Tuning a nanobody against a HicB family protein

The target is a bacterial HicB family protein, with the sequence: MKDFLEYKDYLGSVHFNADDEIFYGKIECIDDLISFEGNTVNDLKTAFIEAVEDYIELCKEAGKPAEKSYKGSFNIRISPAIHKKAKRQAIMQGISLNQFIQQAVEQAVTYNARQI

The starting nanobody, numbered sequentially along its chain, is: QVQLQESGGGLVQAGGSLRLSCAASGRTDRIKTSGWFRKAPGKEREFVAAIKWFGDRLYYADSVKGRFAFSRDNAKNTVYLQMNSLKPEDTAVYYCVATRLGLEVVDDPNNYHYWGQGTQVTVSS

Modelled complex:
Amino acid sequence: MKDFLEYKDYLGSVHFNADDEIFYGKIECIDDLISFEGNTVNDLKTAFIEAVEDYIELCKEAGKPAEKSYKGSFNIRISPAIHKKAKRQAIMQGISLNQFIQQAVEQAVTYNARQI
Amino acid sequence: QVQLQESGGGLVQAGGSLRLSCAASGRTDRIKTSGWFRKAPGKEREFVAAIKWFGDRLYYADSVKGRFAFSRDNAKNTVYLQMNSLKPEDTAVYYCVATRLGLEVVDDPNNYHYWGQGTQVTVSS
Repeated sequence: MKDFLEYKDYLGSVHFNADDEIFYGKIECIDDLISFEGNTVNDLKTAFIEAVEDYIELCKEAGKPAEKSYKGSFNIRISPAIHKKAKRQAIMQGISLNQFIQQAVEQAVTYNARQI
Repeated sequence: QVQLQESGGGLVQAGGSLRLSCAASGRTDRIKTSGWFRKAPGKEREFVAAIKWFGDRLYYADSVKGRFAFSRDNAKNTVYLQMNSLKPEDTAVYYCVATRLGLEVVDDPNNYHYWGQGTQVTVSS
């Protein structure tokens, strides 16, 4: 189970910096690199909500999207054994490895959405 | 809803010092990051310095480290840039900047939402 904050469909990571003794996080899945900090858990939660609200408002004022652009291309690293099995399955199905990965990812995100 | 006004620019001989001030007005309670950029004729805007208000973390461009000092006075809603050992290449219009966002990247001018009018600094040789 991962530690995330959620507000208005934004995810915020949660970390602790031991040297500075502070909590901090980053807004995930956006093009901008936005952080938020707090000295307590409650302060961190408040800082996250404020960061999301300010980000949305400032993006609207600038006329830019408040989300990350996705081109559908990325690099992955998987175990050699899984790589071999995925390639074999793609060949047996008559599709490319890329097409097989696309289908597997589609099933994974669709399955998780149904459990919510 | 934040206005920034710079002051303290002027003409100075190489090796001299100037202190720039930037007064903020309006909704200043939400500012998370403040900074300075400069623009010389024929060049793009250049990052000079920034402060993240949480923890008072300071950032400087390599070209100004050890010569410039960024500070703030919360009681006056004012930030300062102390510029020492000035060089002719420091000649530029200096802009005070701010945003309500906690920035991971402080040296990108597009991440700052509020800009002052600018103040001219001219360093003669």

All structures and changes in binding described here are computed, and none has been measured.

Problem: With the starting design as the reference, what does N111→Y in the binder's CDR3 do?

Solution: The variant ranks lower. N111 only grazes the target's loop residue D32, and with tyrosine the complex cannot be modelled reliably. So faint a contact does not explain the loss, and the reference stays.

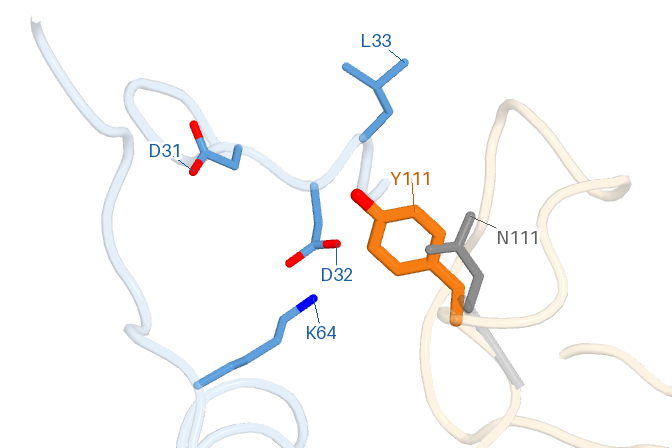
N111→Y laid onto the earlier pose near target D31, D32, L33 and K64, with the old side chain gray, the new one orange and target residues blue. These views use one predicted model apiece and draw its polar contacts as dashes; the description keeps to bonds found in a majority of the models.

Problem: How does K32→S in CDR1 fare?

Solution: Its predicted effect is strongly negative, and it is dropped. The binder's K32 just reaches E50 on the target's helix, while the serine variant finds no dependable placement. A long, positive side chain may matter more near this acidic residue than the light contact suggests.

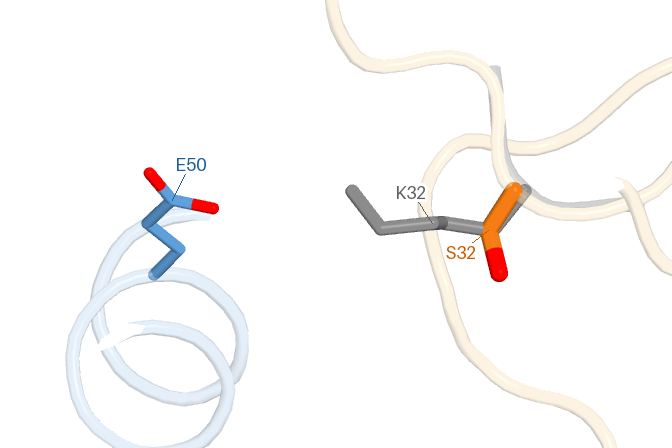
K32→S, shown with target E50.

Problem: What happens with H113→Y in CDR3?

Solution: This variant ranks below the reference. H113 rests against the target's helical L58, but with tyrosine the binding mode becomes uncertain. The larger ring may fit poorly there, and histidine is retained.

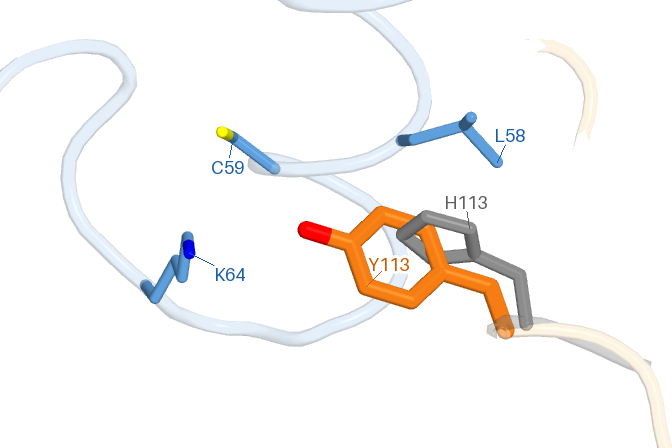
H113→Y, shown with target L58, C59 and K64.

Problem: What comes of pairing F54→R in CDR2 with L103→Q in CDR3?

Solution: The predicted effect is negative, so neither is kept. The binder's F54 covers target I22, E37, G38 and N39, mostly strand residues. Arginine still lies against I22 and E37, forms a salt bridge to E37 and hydrogen-bonds to N39, but leaves G38. Glutamine at 103, like leucine, only brushes target L33 and S35, and now I34 too.

Elsewhere, binder R57 loses its salt bridge to target D20, while binder R100 and E104 slip off target L58 and K26, respectively. The new polar bonds apparently do not offset these losses, though the blame cannot be divided between the mutations.

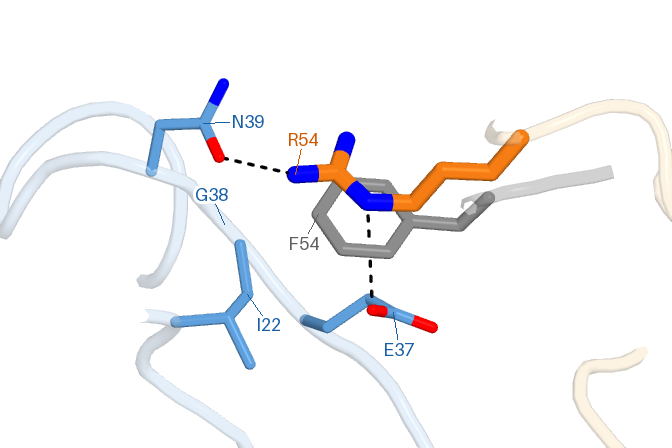
F54→R, shown with target I22, E37, G38 and N39.

Problem: Where does G102→Y in CDR3 leave the design?

Solution: It ranks about level with the reference, which stays. G102 makes a backbone-to-backbone hydrogen bond with S35 on a target strand. Tyrosine retains a backbone hydrogen bond to S35, lies against target I22, Y24 and E37, and hydrogen-bonds to N17 and D20. However, the nanobody docks differently, so these contacts belong to another arrangement and are not simple additions to the old one.

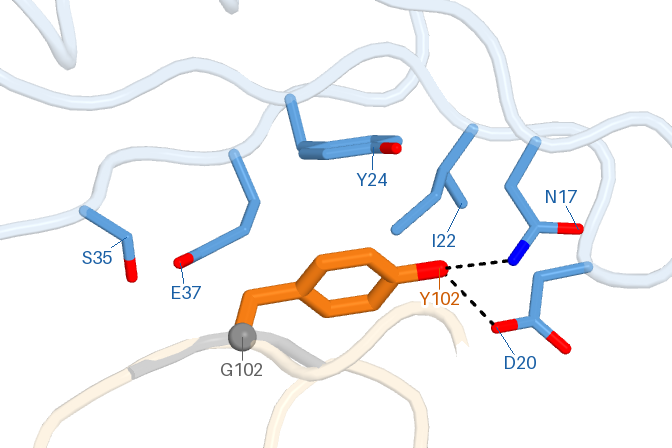
G102→Y with the old binder laid onto the new pose, shown with target N17, D20, I22, Y24, S35 and E37.

Problem: What is the effect of T99→Q in CDR3?

Solution: The ranking falls, and threonine stays. Both side chains merely skim target L58. Binder Q1 gains a contact with the target's helical E61, and binder H113 a hydrogen bond to it, so the contacts do not account for the decline.

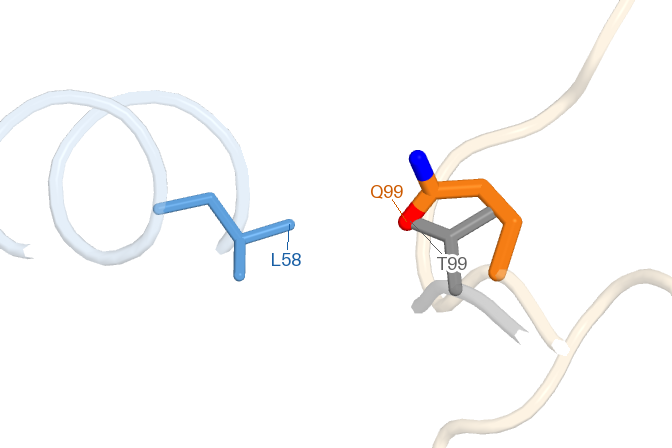
T99→Q, shown with target L58.

Problem: How about T99→D at the same position?

Solution: This ranks far lower and is discarded. Threonine's light touch on target L58 gives way to a complex with no trustworthy geometry. A negative charge may be unwelcome near the acidic helix. Since neutral glutamine also loses, threonine's branched shape may help support the loop as well.

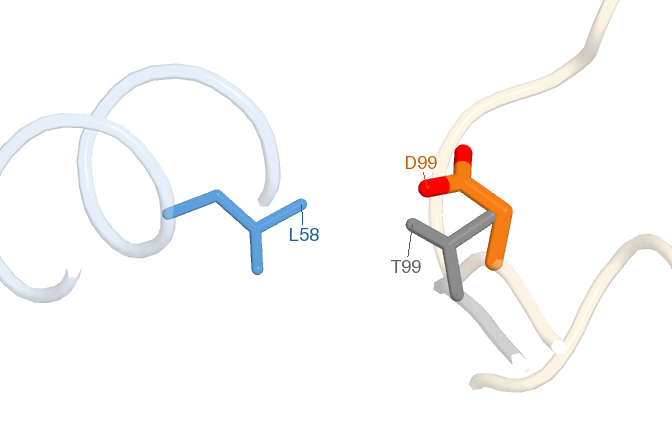
T99→D, shown with target L58.

Problem: What does E104→Y in CDR3 bring?

Solution: The predicted effect is positive, and this variant becomes the reference. E104 lies against target K26 and L33, with a backbone hydrogen bond to L33. Tyrosine lacks that bond in this model, but keeps both neighbours and spreads onto I34 and S35. Its broad ring probably buries more of this partly hydrophobic stretch, where a target loop runs into a strand.

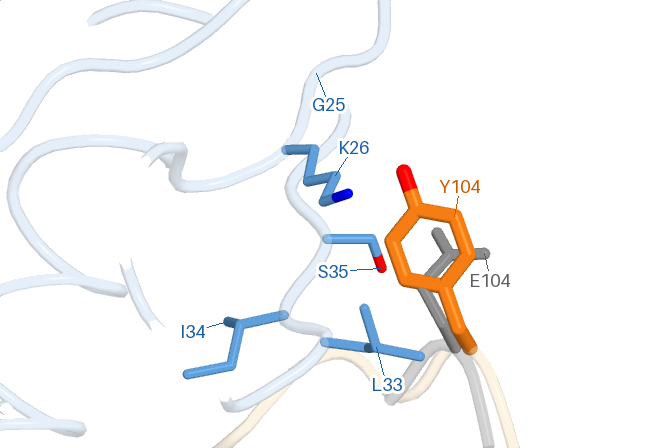
E104→Y, shown with target G25, K26, L33, I34 and S35.

Problem: How does Y104→R compare with this reference?

Solution: Arginine ranks lower, so tyrosine stays. R104 touches target K26, L33 and S35 and forms the backbone bond to L33, but gives up I34 and brings its positive charge close to that of K26. Repulsion may contribute. Tyrosine also outranks glutamate, though, which suggests that covering the surface matters more here than either charge.

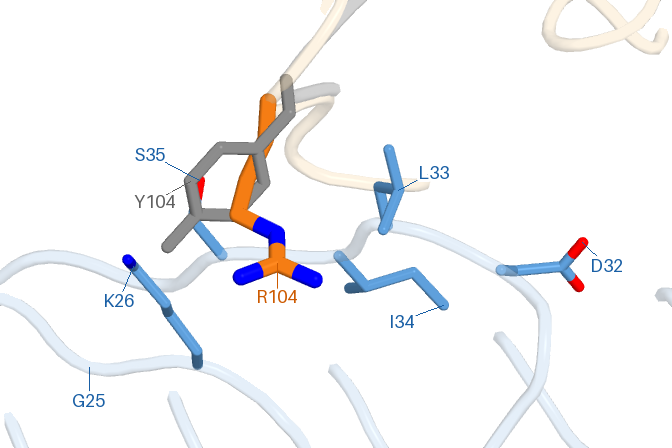
Y104→R, shown with target G25, K26, D32, L33, I34 and S35.

Problem: What if CDR3 takes both L101→F and Y104→E?

Solution: The predicted effect is strongly negative, and both are set aside. In the reference, binder L101 nestles among target I34, D54, Y55 and L58, while Y104 covers target K26 and L33 through S35. The variant cannot be placed with confidence. Because Y104→E restores the original residue, this is simply the starting design plus L101→F. The start does dock, which points to phenylalanine, perhaps too bulky for the leucine's niche.

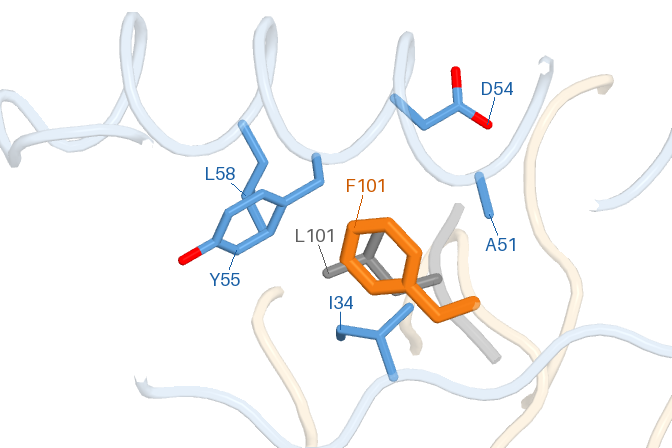
L101→F, shown with target I34, A51, D54, Y55 and L58.

Problem: How does the design respond to F54→T in CDR2?

Solution: It ranks much lower, and phenylalanine remains. With threonine replacing the ring over target I22, E37, G38 and N39, no reliable complex emerges. A small, polar side chain probably cannot cover this patch.

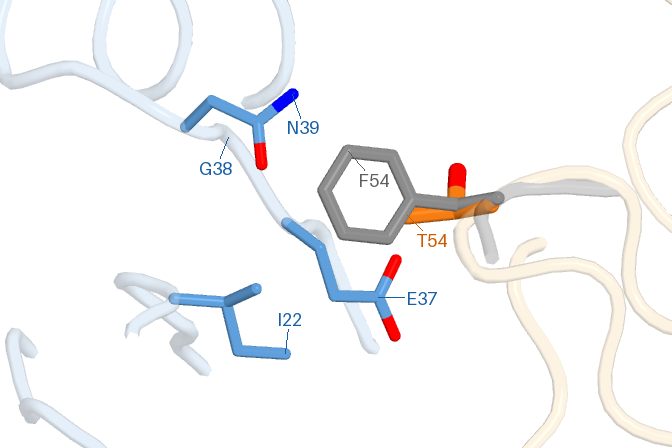
F54→T laid onto the earlier pose, shown with target I22, E37, G38 and N39.

Problem: What follows from combining G55→R in CDR2 with G102→S in CDR3?

Solution: The pair ranks higher and is carried forward as the reference. Binder G55 has no lasting contact, whereas arginine leans on target I22 and hydrogen-bonds to N39 and the backbone of D20 and E21. S102 preserves glycine's backbone pairing with target S35 and adds hydrogen bonds to S35 and E37. Binder K52 also gains a salt bridge to E37.

Both mutations supply polar groups where glycine offers no side chain, which plausibly suits this polar, acidic surface. Neither is tested alone, so the credit belongs to the pair.

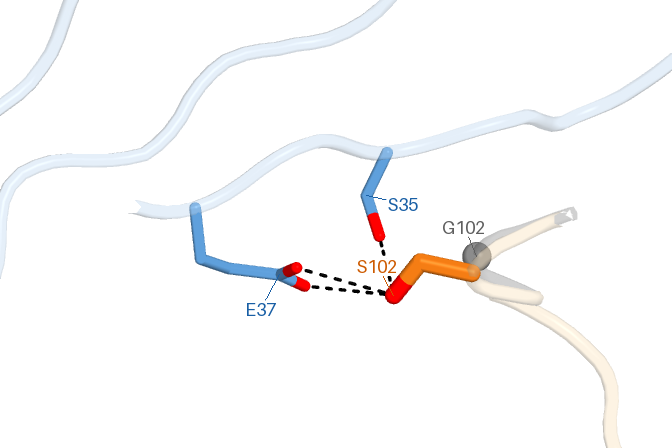
G102→S, shown with target S35 and E37.

Problem: What does R30→Y in CDR1 do?

Solution: The ranking drops sharply, so arginine is kept. Binder R30 lies along target E50 and forms a salt bridge with target D54, whereas tyrosine scarcely reaches D54. Binder R100 also loses its salt bridge to target E57, and Y104 its contact with target I34. The acidic helix seems to need a positive partner here, whose removal may loosen CDR3 too.

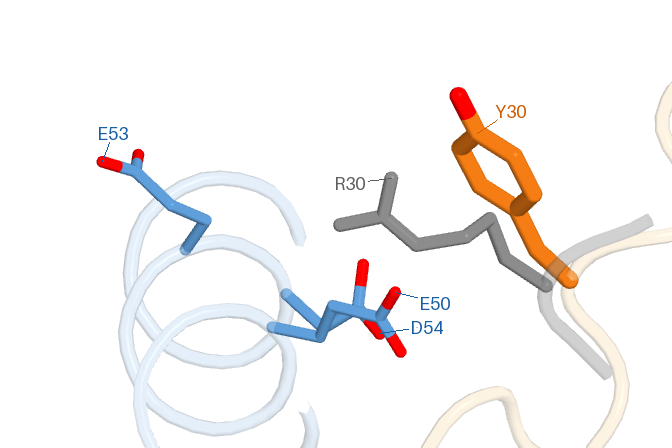
R30→Y, shown with target E50, E53 and D54.

Problem: What is the result of F54→H in CDR2?

Solution: The predicted effect is heavily negative, leaving the reference as it is. Where phenylalanine spans target I22, E37, G38 and N39, histidine yields no settled binding mode. Its ring is smaller and more polar, so aromatic character alone appears insufficient.

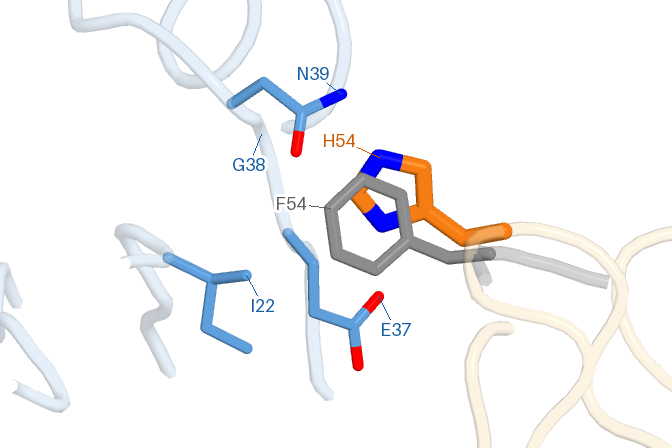
F54→H laid onto the earlier pose, shown with target I22, E37, G38 and N39.

Problem: How does L103→Y in CDR3 turn out?

Solution: It ranks higher and takes over as the reference. Leucine only grazes target L33 and S35, while tyrosine settles against the loop residues D32 and I34. Binder R30 gains a salt bridge to target E50, and L101 reaches target A51, although binder K52 and S102 lose their bonds to target E37. Fuller packing on the loop and helix seems to outweigh those losses.

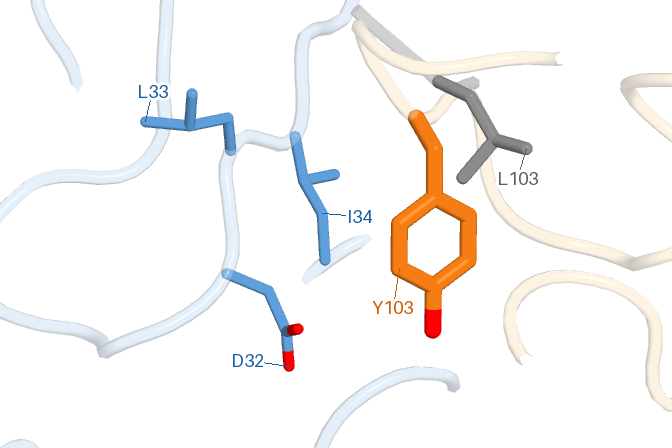
L103→Y, shown with target D32, L33 and I34.

Problem: What happens when F54→H in CDR2 accompanies Y103→V in CDR3?

Solution: The variant ranks far below the reference, and neither mutation is adopted. It replaces the ring over target I22, E37, G38 and N39 and the ring on target D32 and I34, and its docking is unresolved. F54→H alone has that effect on the previous reference, so little can be concluded about valine.

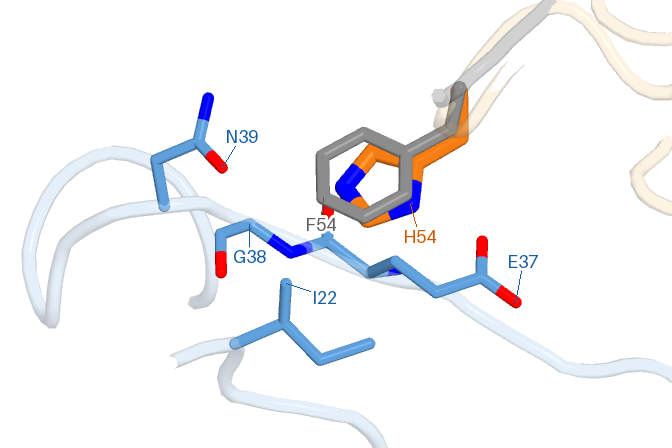
F54→H laid onto the earlier pose, shown with target I22, E37, G38 and N39.

Problem: And what of F54→L in CDR2?

Solution: Here the predicted effect is strongly negative, and F54 stays. Leucine holds on to target I22 and E37 but misses G38 and N39, while binder R55 picks up a contact with I22. Taken with arginine, threonine and histidine, this suggests that the patch needs a broad, flat, nonpolar face.

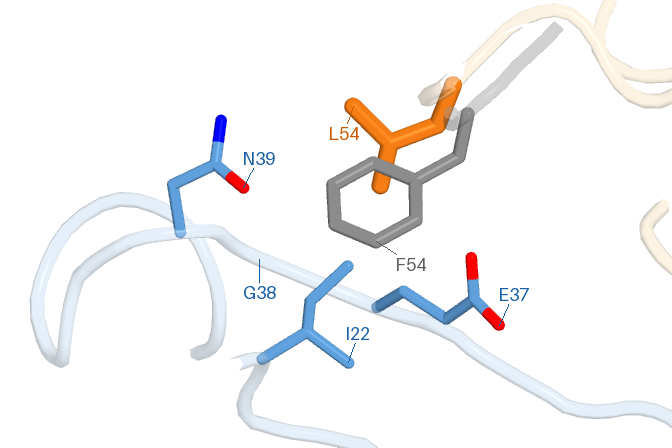
F54→L, shown with target I22, E37, G38 and N39.

Problem: What does Y114→A in CDR3 change?

Solution: The predicted effect is roughly neutral, and the reference is retained. Y114 only brushes target L58, and alanine makes no consistent contact. The ring appears to contribute little at this edge of the interface.

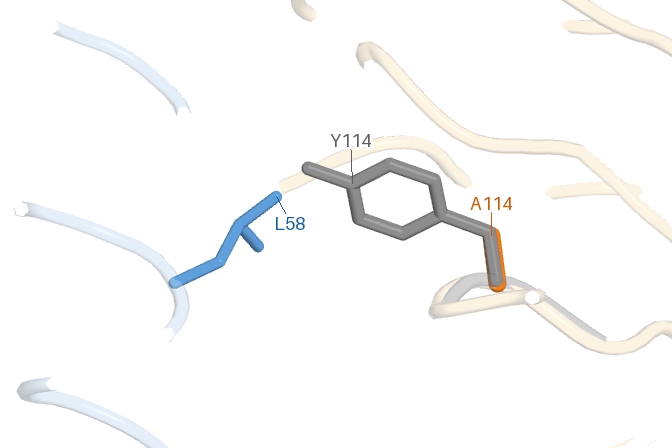
Y114→A, shown with target L58.

The best design carries G55→R, G102→S, L103→Y and E104→Y. It ranks far higher than the start, and its interface is predicted with moderate confidence. Its sequence is: QVQLQESGGGLVQAGGSLRLSCAASGRTDRIKTSGWFRKAPGKEREFVAAIKWFRDRLYYADSVKGRFAFSRDNAKNTVYLQMNSLKPEDTAVYYCVATRLSYYVVDDPNNYHYWGQGTQVTVSS

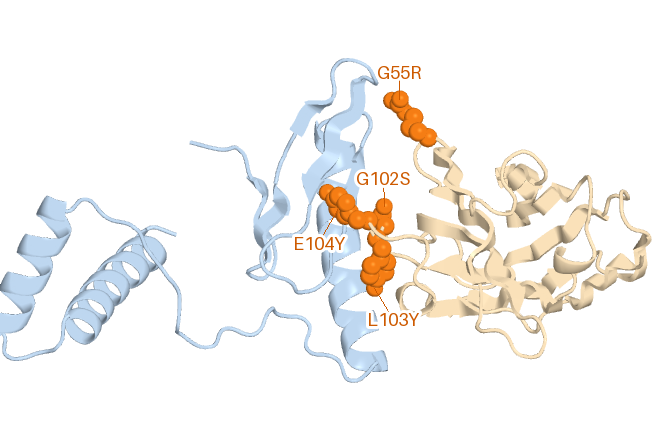
The final complex, with the target pale blue, the binder pale orange and side chains that differ from the start as orange spheres.

Against the target's acidic helix, the predictions favor long, positive side chains. In the final model, binder R30 forms salt bridges with target E50 and D54, K32 with E50, and R100 with D54 and E57. Nearby, they favor leucine at binder position 101, among target I34, A51, D54, Y55 and L58, with H113 and T99 left in place.

Along the target's strands and loops, they favor broad rings: binder F54 over target I22 and E37 through N39, Y103 against D32 and I34, and Y104 across K26 and L33 through S35. Binder R55 and S102, favored as a pair, add hydrogen bonds, the first to target D20, E21 and N39 and the second to S35.

The predictions argue against removing the positive charges at binder positions 30 and 32, replacing F54 with smaller or more polar residues, enlarging residues 101, 111 or 113 to the rings tried, and placing an acid at 99 or a charge at 104. They favor keeping the helix's charges paired and the hydrophobic patches covered, since extra contacts alone do not reliably improve predicted binding.